Scientist: The target is a HEPN domain-containing protein from Chloroflexota: MTTEEFEDWLRRAESNLHIARRGRGEGVFLEDLCFEAQQAAEKALKALLIHLSGDYPRVHAFTLLLERLQQHVAVPEPIREVVELSDYAVQIRYPGDYYPVSEEEYERALELAERVLRWVRSQTGQKREGP
The starting design is a 71-residue minibinder: DEHRRLKEIRREFWHHAVNWARALLIAGYSPEEIEALLDDIAFTAGADELERIIAELDRFARGVFEAEARR

In silico complex, binder last:
Amino acid sequence: MTTEEFEDWLRRAESNLHIARRGRGEGVFLEDLCFEAQQAAEKALKALLIHLSGDYPRVHAFTLLLERLQQHVAVPEPIREVVELSDYAVQIRYPGDYYPVSEEEYERALELAERVLRWVRSQTGQKREGP
Amino acid sequence: DEHRRLKEIRREFWHHAVNWARALLIAGYSPEEIEALLDDIAFTAGADELERIIAELDRFARGVFEAEARR
């Protein structure tokens, strides 16, 4: 059950990251790709929390996901920077609040999401038979 | 300029927010209340107000942790 939930969340996170990385093109706003990066990171952290705790997480914000994860593992400072992606979940919902995302902001968002997915894999890919 | 400053301060807000979330949980707020509160502050406060709120929430969290340590 938790193993299946972990794999499902991680597969969906990877799909979001794939879109964020490769979705550039005519008619595509960088804000929408930053939203995909945010979704990838959120789902990866949920996957890790399910893996470590056995419980389905009921929290959605990075702040609470990280708070919960810190009860189980040390979360490196570079991973905690993912909280910066919180900007992309809310601002996109309100057309009047849309401001252009710069290339540098998009590259940062993509880097943060990739960093989180790599870290989550490292925390779960080292679990095998035993000690 | 002012929009850029607000973005920068909001990024600082998020970097502090994990400790505030922990303090708010200790103080008895539900995760849902905490998510709603932090989002409302982050996306409705102006830059100057947000700076003041960061300082206030840092002070609040310190007080909660100090009180917990005395138990």
Where do they meet?

Colleague: The binder's first two helices cover a target loop around Val59 to Ala61, a helical patch at Thr63, Leu64 and Glu67, and an acidic stretch including Glu81, Glu84 and Asp87. All structures and binding outcomes here are computed, not measured.

Scientist: The first mutant is Asp39Tyr, on binder helix 2, where the aspartate has no steady target contact. What happens?

Colleague: Computed binding goes up, making this the incumbent. Tyr39 rests against target Ala61 and Val90, so its ring probably covers nonpolar surface that aspartate leaves unused.

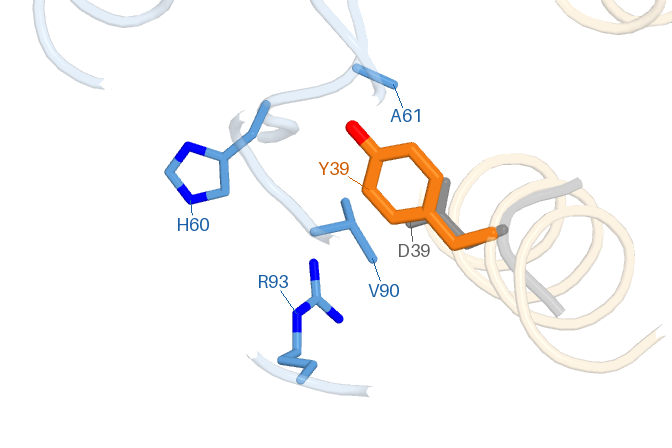
Asp39Tyr, with the old side chain gray, the new orange, and target His60, Ala61, Val90 and Arg93 blue. Each close-up shows one of several predicted models, with close polar atoms joined by dashes; the discussion ignores those that don't recur across predictions.

Scientist: And Arg10Tyr, on helix 1? The arginine lies against target Asp87.

Colleague: Computed binding falls steeply. Tyrosine still touches Asp87, but a neutral ring is likely a poor replacement for a positive charge beside that acid.

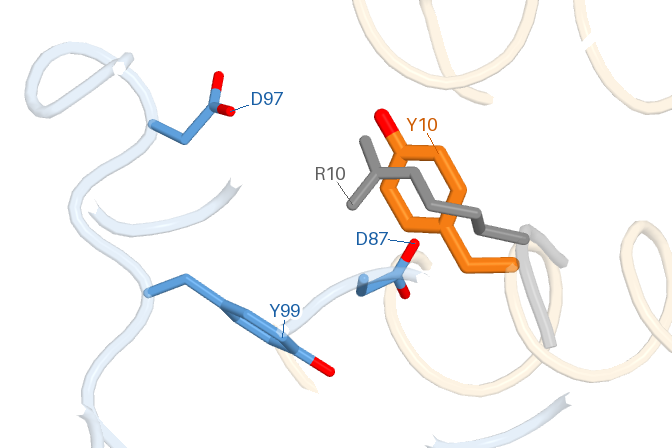
Arg10Tyr near target Asp87, Asp97 and Tyr99.

Scientist: What about Lys7Trp, Arg10Tyr, Ala21Gln and Phe43Met together? Lys7 meets target Tyr99 and Glu105, Arg10 touches Asp87, Ala21 grazes Thr63 and Leu64, and Phe43 covers Asp87 and Val90.

Colleague: Computed binding goes far down, and the binder cannot be reliably placed. Removing two positive charges near target acids may contribute, though only Arg10Tyr has been seen alone.

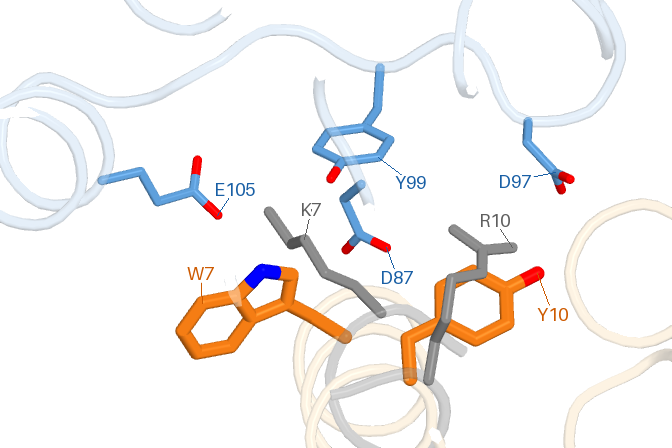
Lys7Trp and Arg10Tyr overlaid on the incumbent's pose, with target Asp87, Tyr99 and Glu105.

Scientist: Take Arg11Leu, Glu35Pro, Leu38Lys and Asp40Gly. Arg11 touches target Glu84, Glu35 hydrogen-bonds to the target backbone at His60 and Ala61, Leu38 meets Thr63, and Asp40 has no steady partner.

Colleague: The drop in computed binding is large, with no dependable structure to inspect. Proline cannot make those hydrogen bonds and may distort helix 2, but the four effects are inseparable.

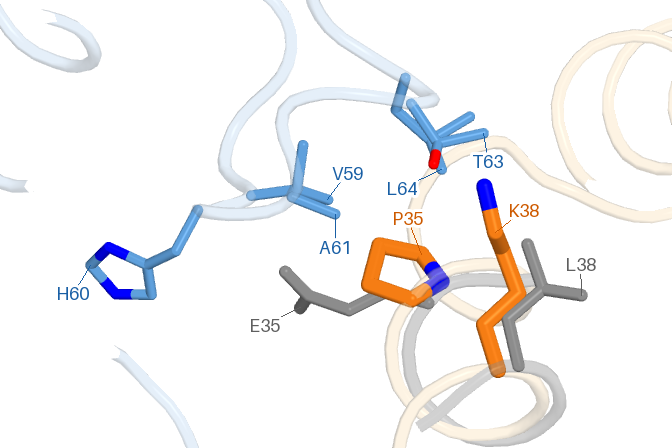
Glu35Pro and Leu38Lys overlaid on the incumbent's pose, with target His60, Ala61 and Thr63.

Scientist: Phe43Tyr adds a hydroxyl to the helix 2 ring against target Asp87 and Val90. How does it fare?

Colleague: Computed binding holds about level, so phenylalanine stays. Tyrosine keeps both contacts, hydrogen-bonds to Asp87 and reaches target Tyr94. Binder Trp14 and Arg10 lose their Asp87 interactions, perhaps cancelling the gain.

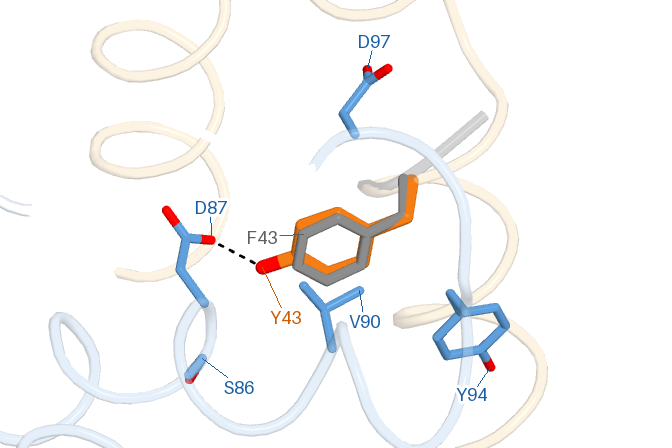
Phe43Tyr beside target Asp87, Val90 and Tyr94.

Scientist: What of Glu35Asp, shortening the side chain that bonds to the target's His60 and Ala61 backbone?

Colleague: It sends computed binding sharply down. Aspartate retains those bonds, but its packing shifts from target Ala61 to Leu64, and binder His15 loses its Glu81 contact and Glu84 hydrogen bond. The shorter reach may pull the binder out of position.

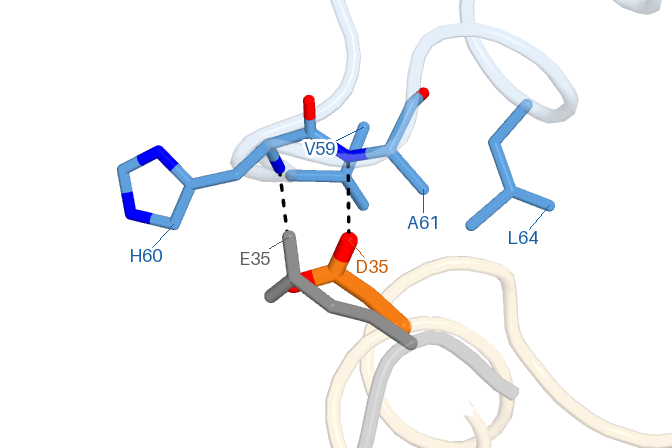
Glu35Asp with target Val59, His60, Ala61 and Leu64.

Scientist: Ala17Gly removes a helix 1 methyl that sits against target Thr63. What follows?

Colleague: Computed binding rises, and Gly17 joins Tyr39 in the incumbent. Glycine only brushes Thr63, while binder Ala21 now meets target Leu64. Glycine usually costs helix stability, but here it may allow a closer fit.

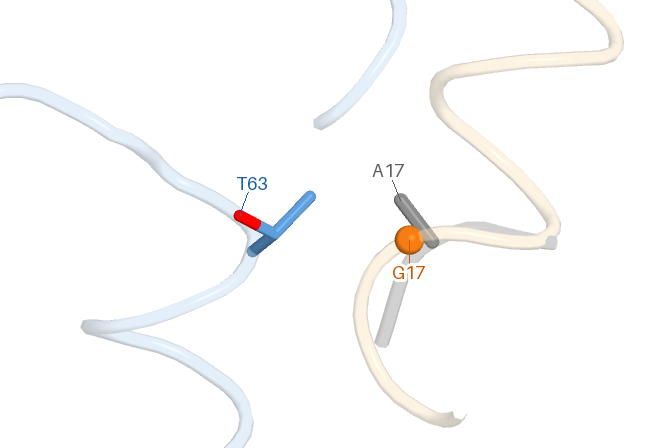
Ala17Gly opposite target Thr63.

Scientist: Now Gly17Ala, Ala21Ser, Tyr39Asp and Glu51Arg. Gly17 skims target Thr63, Ala21 touches Leu64, Tyr39 touches Ala61, and Glu51, on helix 3, has no steady contact.

Colleague: Computed binding drops a long way. Ala17 regains Thr63 and Ser21 hydrogen-bonds to it, while Asp39 and Arg51 have no lasting target partner. Undoing both earlier gains is the likely cause, so serine cannot be judged separately.

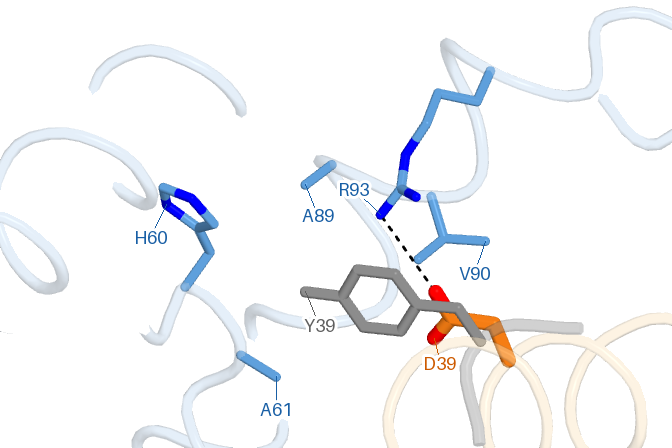
Tyr39Asp near target His60, Ala61 and Val90.

Scientist: And Ala21Tyr alone, where helix 1 meets target Leu64?

Colleague: Down goes computed binding, by a wide margin. Tyrosine touches Leu64 and Glu67, but binder His15 loses target Glu81 and Glu84. The bulky ring may lever the helix away from that acidic stretch.

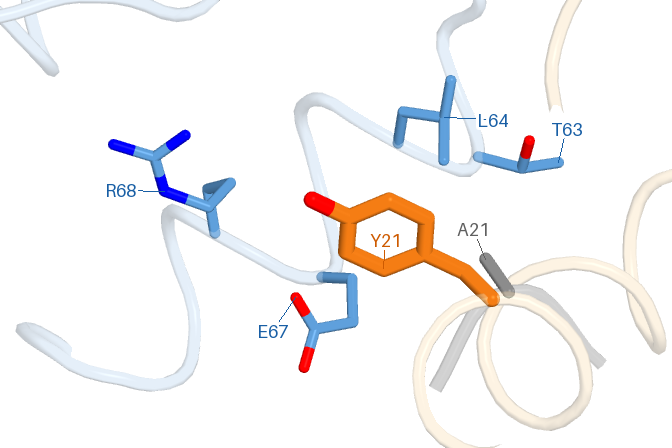
Ala21Tyr among target Thr63, Leu64, Glu67 and Arg68.

Scientist: How about Val18Ile? This helix 1 valine contacts target Thr63, Leu66 and Glu67.

Colleague: Computed binding hardly moves, and valine remains. Isoleucine trades Thr63 for target Arg80 and Val83 while keeping the others, apparently an even exchange.

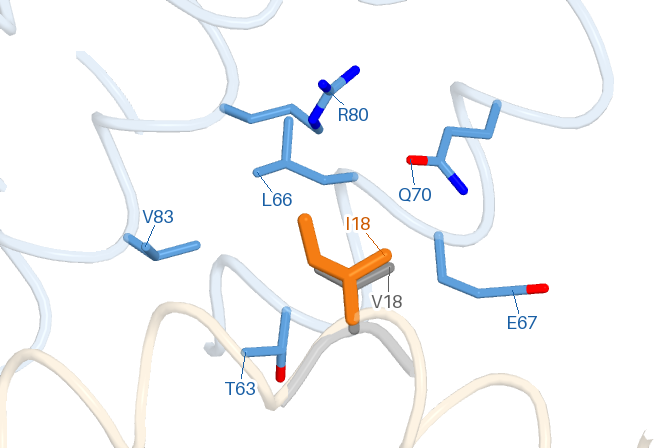
Val18Ile with target Thr63, Leu66, Glu67, Arg80 and Val83.

Scientist: Glu35Phe replaces the glutamate that lies on target Val59 and Ala61 and bonds to that loop's backbone. What results?

Colleague: A large fall in computed binding. The ring preserves the packing but loses the hydrogen bonds. Taken with Glu35Asp, this suggests the loop's backbone needs an acceptor delivered at glutamate's length.

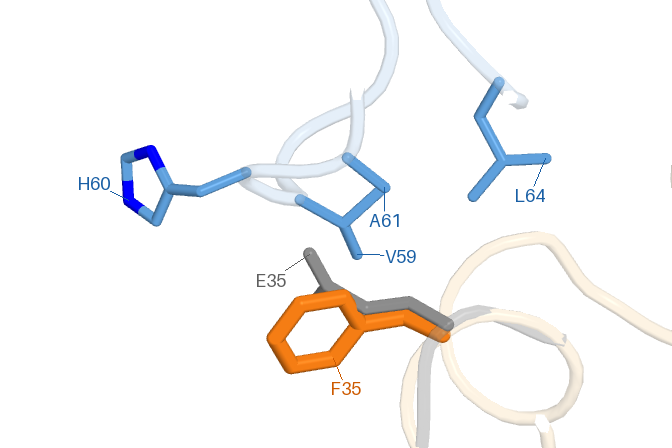
Glu35Phe beside target Val59, His60 and Ala61.

Scientist: What does Leu25Glu do? The helix 1 leucine leans on target Glu67.

Colleague: Computed binding goes down heavily. The glutamate forms a salt bridge with target Arg68 but sits close to the negative Glu67, and binder His15 loses Glu84. Repulsion plausibly outweighs the new pairing.

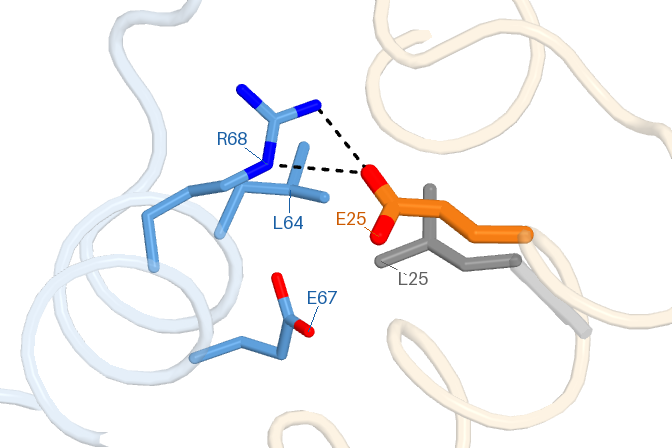
Leu25Glu near target Leu64, Glu67 and Arg68.

Scientist: Consider Arg10Lys, Arg22Tyr, Pro31Thr and Glu32Leu. Arg10 forms a salt bridge with target Asp87, and Pro31 touches Pro57 and Leu64. Arg22 just reaches target Glu67, as Glu32 does Arg58 and Val59.

Colleague: Computed binding ends up far lower. Lys10 touches Asp87 without the bridge, Thr31 loses Pro57, Tyr22 settles on Glu67, and Leu32 stays peripheral. The missing bridge would fit the Arg10Tyr result, but this mutant doesn't isolate it.

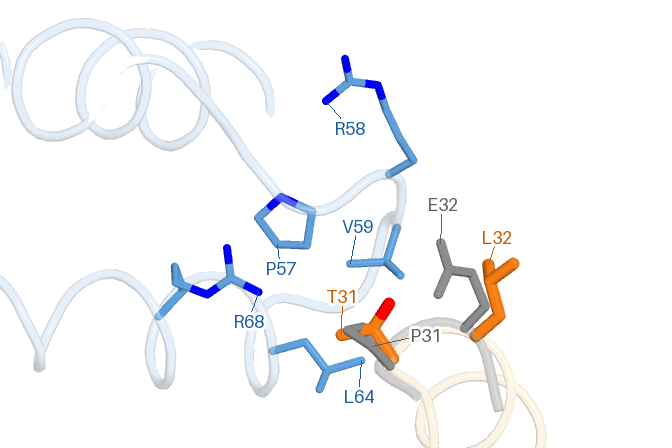
Pro31Thr and Glu32Leu with target Pro57, Arg58, Val59 and Leu64.

Scientist: And Trp20Phe, at a helix 1 position with no steady target contact?

Colleague: Computed binding is essentially unchanged, and the incumbent stands. Phenylalanine doesn't engage the target either, which probably explains the indifference.

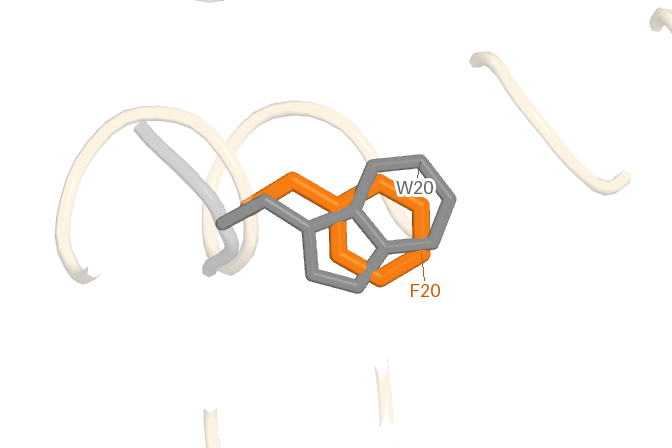
Trp20Phe, with no target residue near enough to draw.

Scientist: What about Glu32Trp, Ile34Leu, Glu35Leu and Tyr39Ser, all on helix 2? Glu32 grazes target Arg58 and Val59, Ile34 meets Leu64, Glu35 bonds to the loop backbone, and Tyr39 covers Ala61.

Colleague: Computed binding plunges, and no trustworthy placement emerges. Losing Glu35 and Tyr39 is a reasonable suspect, since single substitutions show that both positions matter.

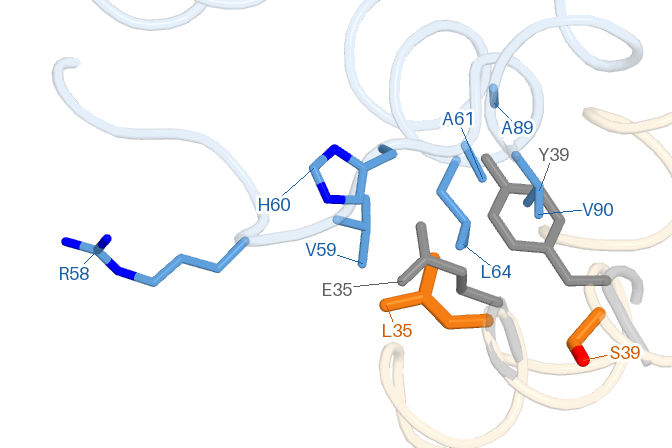
Glu35Leu and Tyr39Ser overlaid on the incumbent's pose, with target Val59, His60, Ala61 and Val90.

Scientist: How do His16Arg, Trp20Tyr, Ala21Ser and Ile34Thr fare together? His16 and Trp20 have no steady target contact, while Ala21 and Ile34 both touch target Leu64.

Colleague: Computed binding goes up, and all four enter the incumbent. Ser21 hydrogen-bonds to target Thr63 and nestles against it and Leu64. Thr34 keeps Leu64, which binder Leu25 now also reaches, while Arg16 and Tyr20 stay off the interface. A small hydroxyl-bearing residue may suit Thr63, but serine also appears in an earlier mutant that falls, and no substitution earns the credit alone.

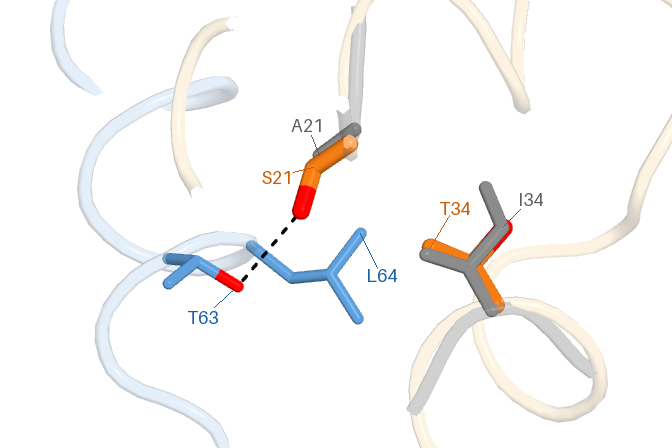
Ala21Ser and Ile34Thr beside target Thr63 and Leu64.

Scientist: Which design is best overall?

Colleague: This incumbent, with computed binding far above the start. It carries His16Arg, Ala17Gly, Trp20Tyr, Ala21Ser, Ile34Thr and Asp39Tyr: DEHRRLKEIRREFWHRGVNYSRALLIAGYSPEETEALLYDIAFTAGADELERIIAELDRFARGVFEAEARR

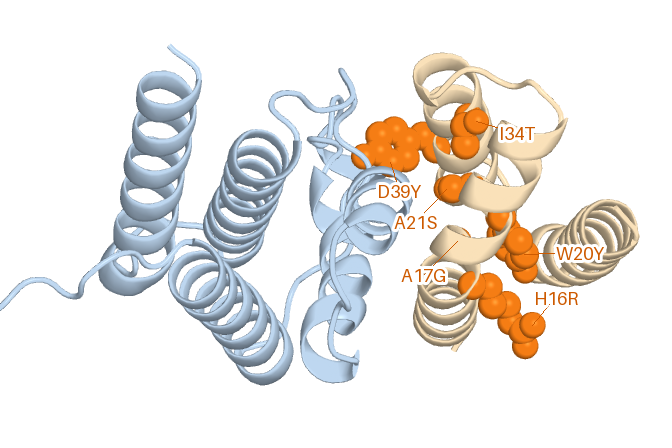
The final complex, with the target pale blue, the binder pale orange, and side chains changed from the start as orange spheres.

Scientist: So what does this target want from a binder?

Colleague: The predictions favor positive charges and hydrogen-bonding groups along helix 1. Binder Lys7, Arg10, Arg11 and Arg22 pair with target Glu105, Asp87, Glu84 and Glu67 respectively, while Trp14 bonds to Asp87 and His15 to Glu84. Of these, only Arg10 is tested alone. Facing target Thr63, Leu64 and Glu67, they favor small residues, glycine at 17 and serine or alanine at 21, alongside valine or isoleucine at 18 and leucine at 25.

On helix 2, they favor glutamate at 35 for the target's loop backbone, tyrosine at 39 over Ala61, and phenylalanine or tyrosine at 43 against Val90. They argue against tyrosine at 10, bulk at 21, negative charge at 25 or 39, and shortening or removing the acid at 35.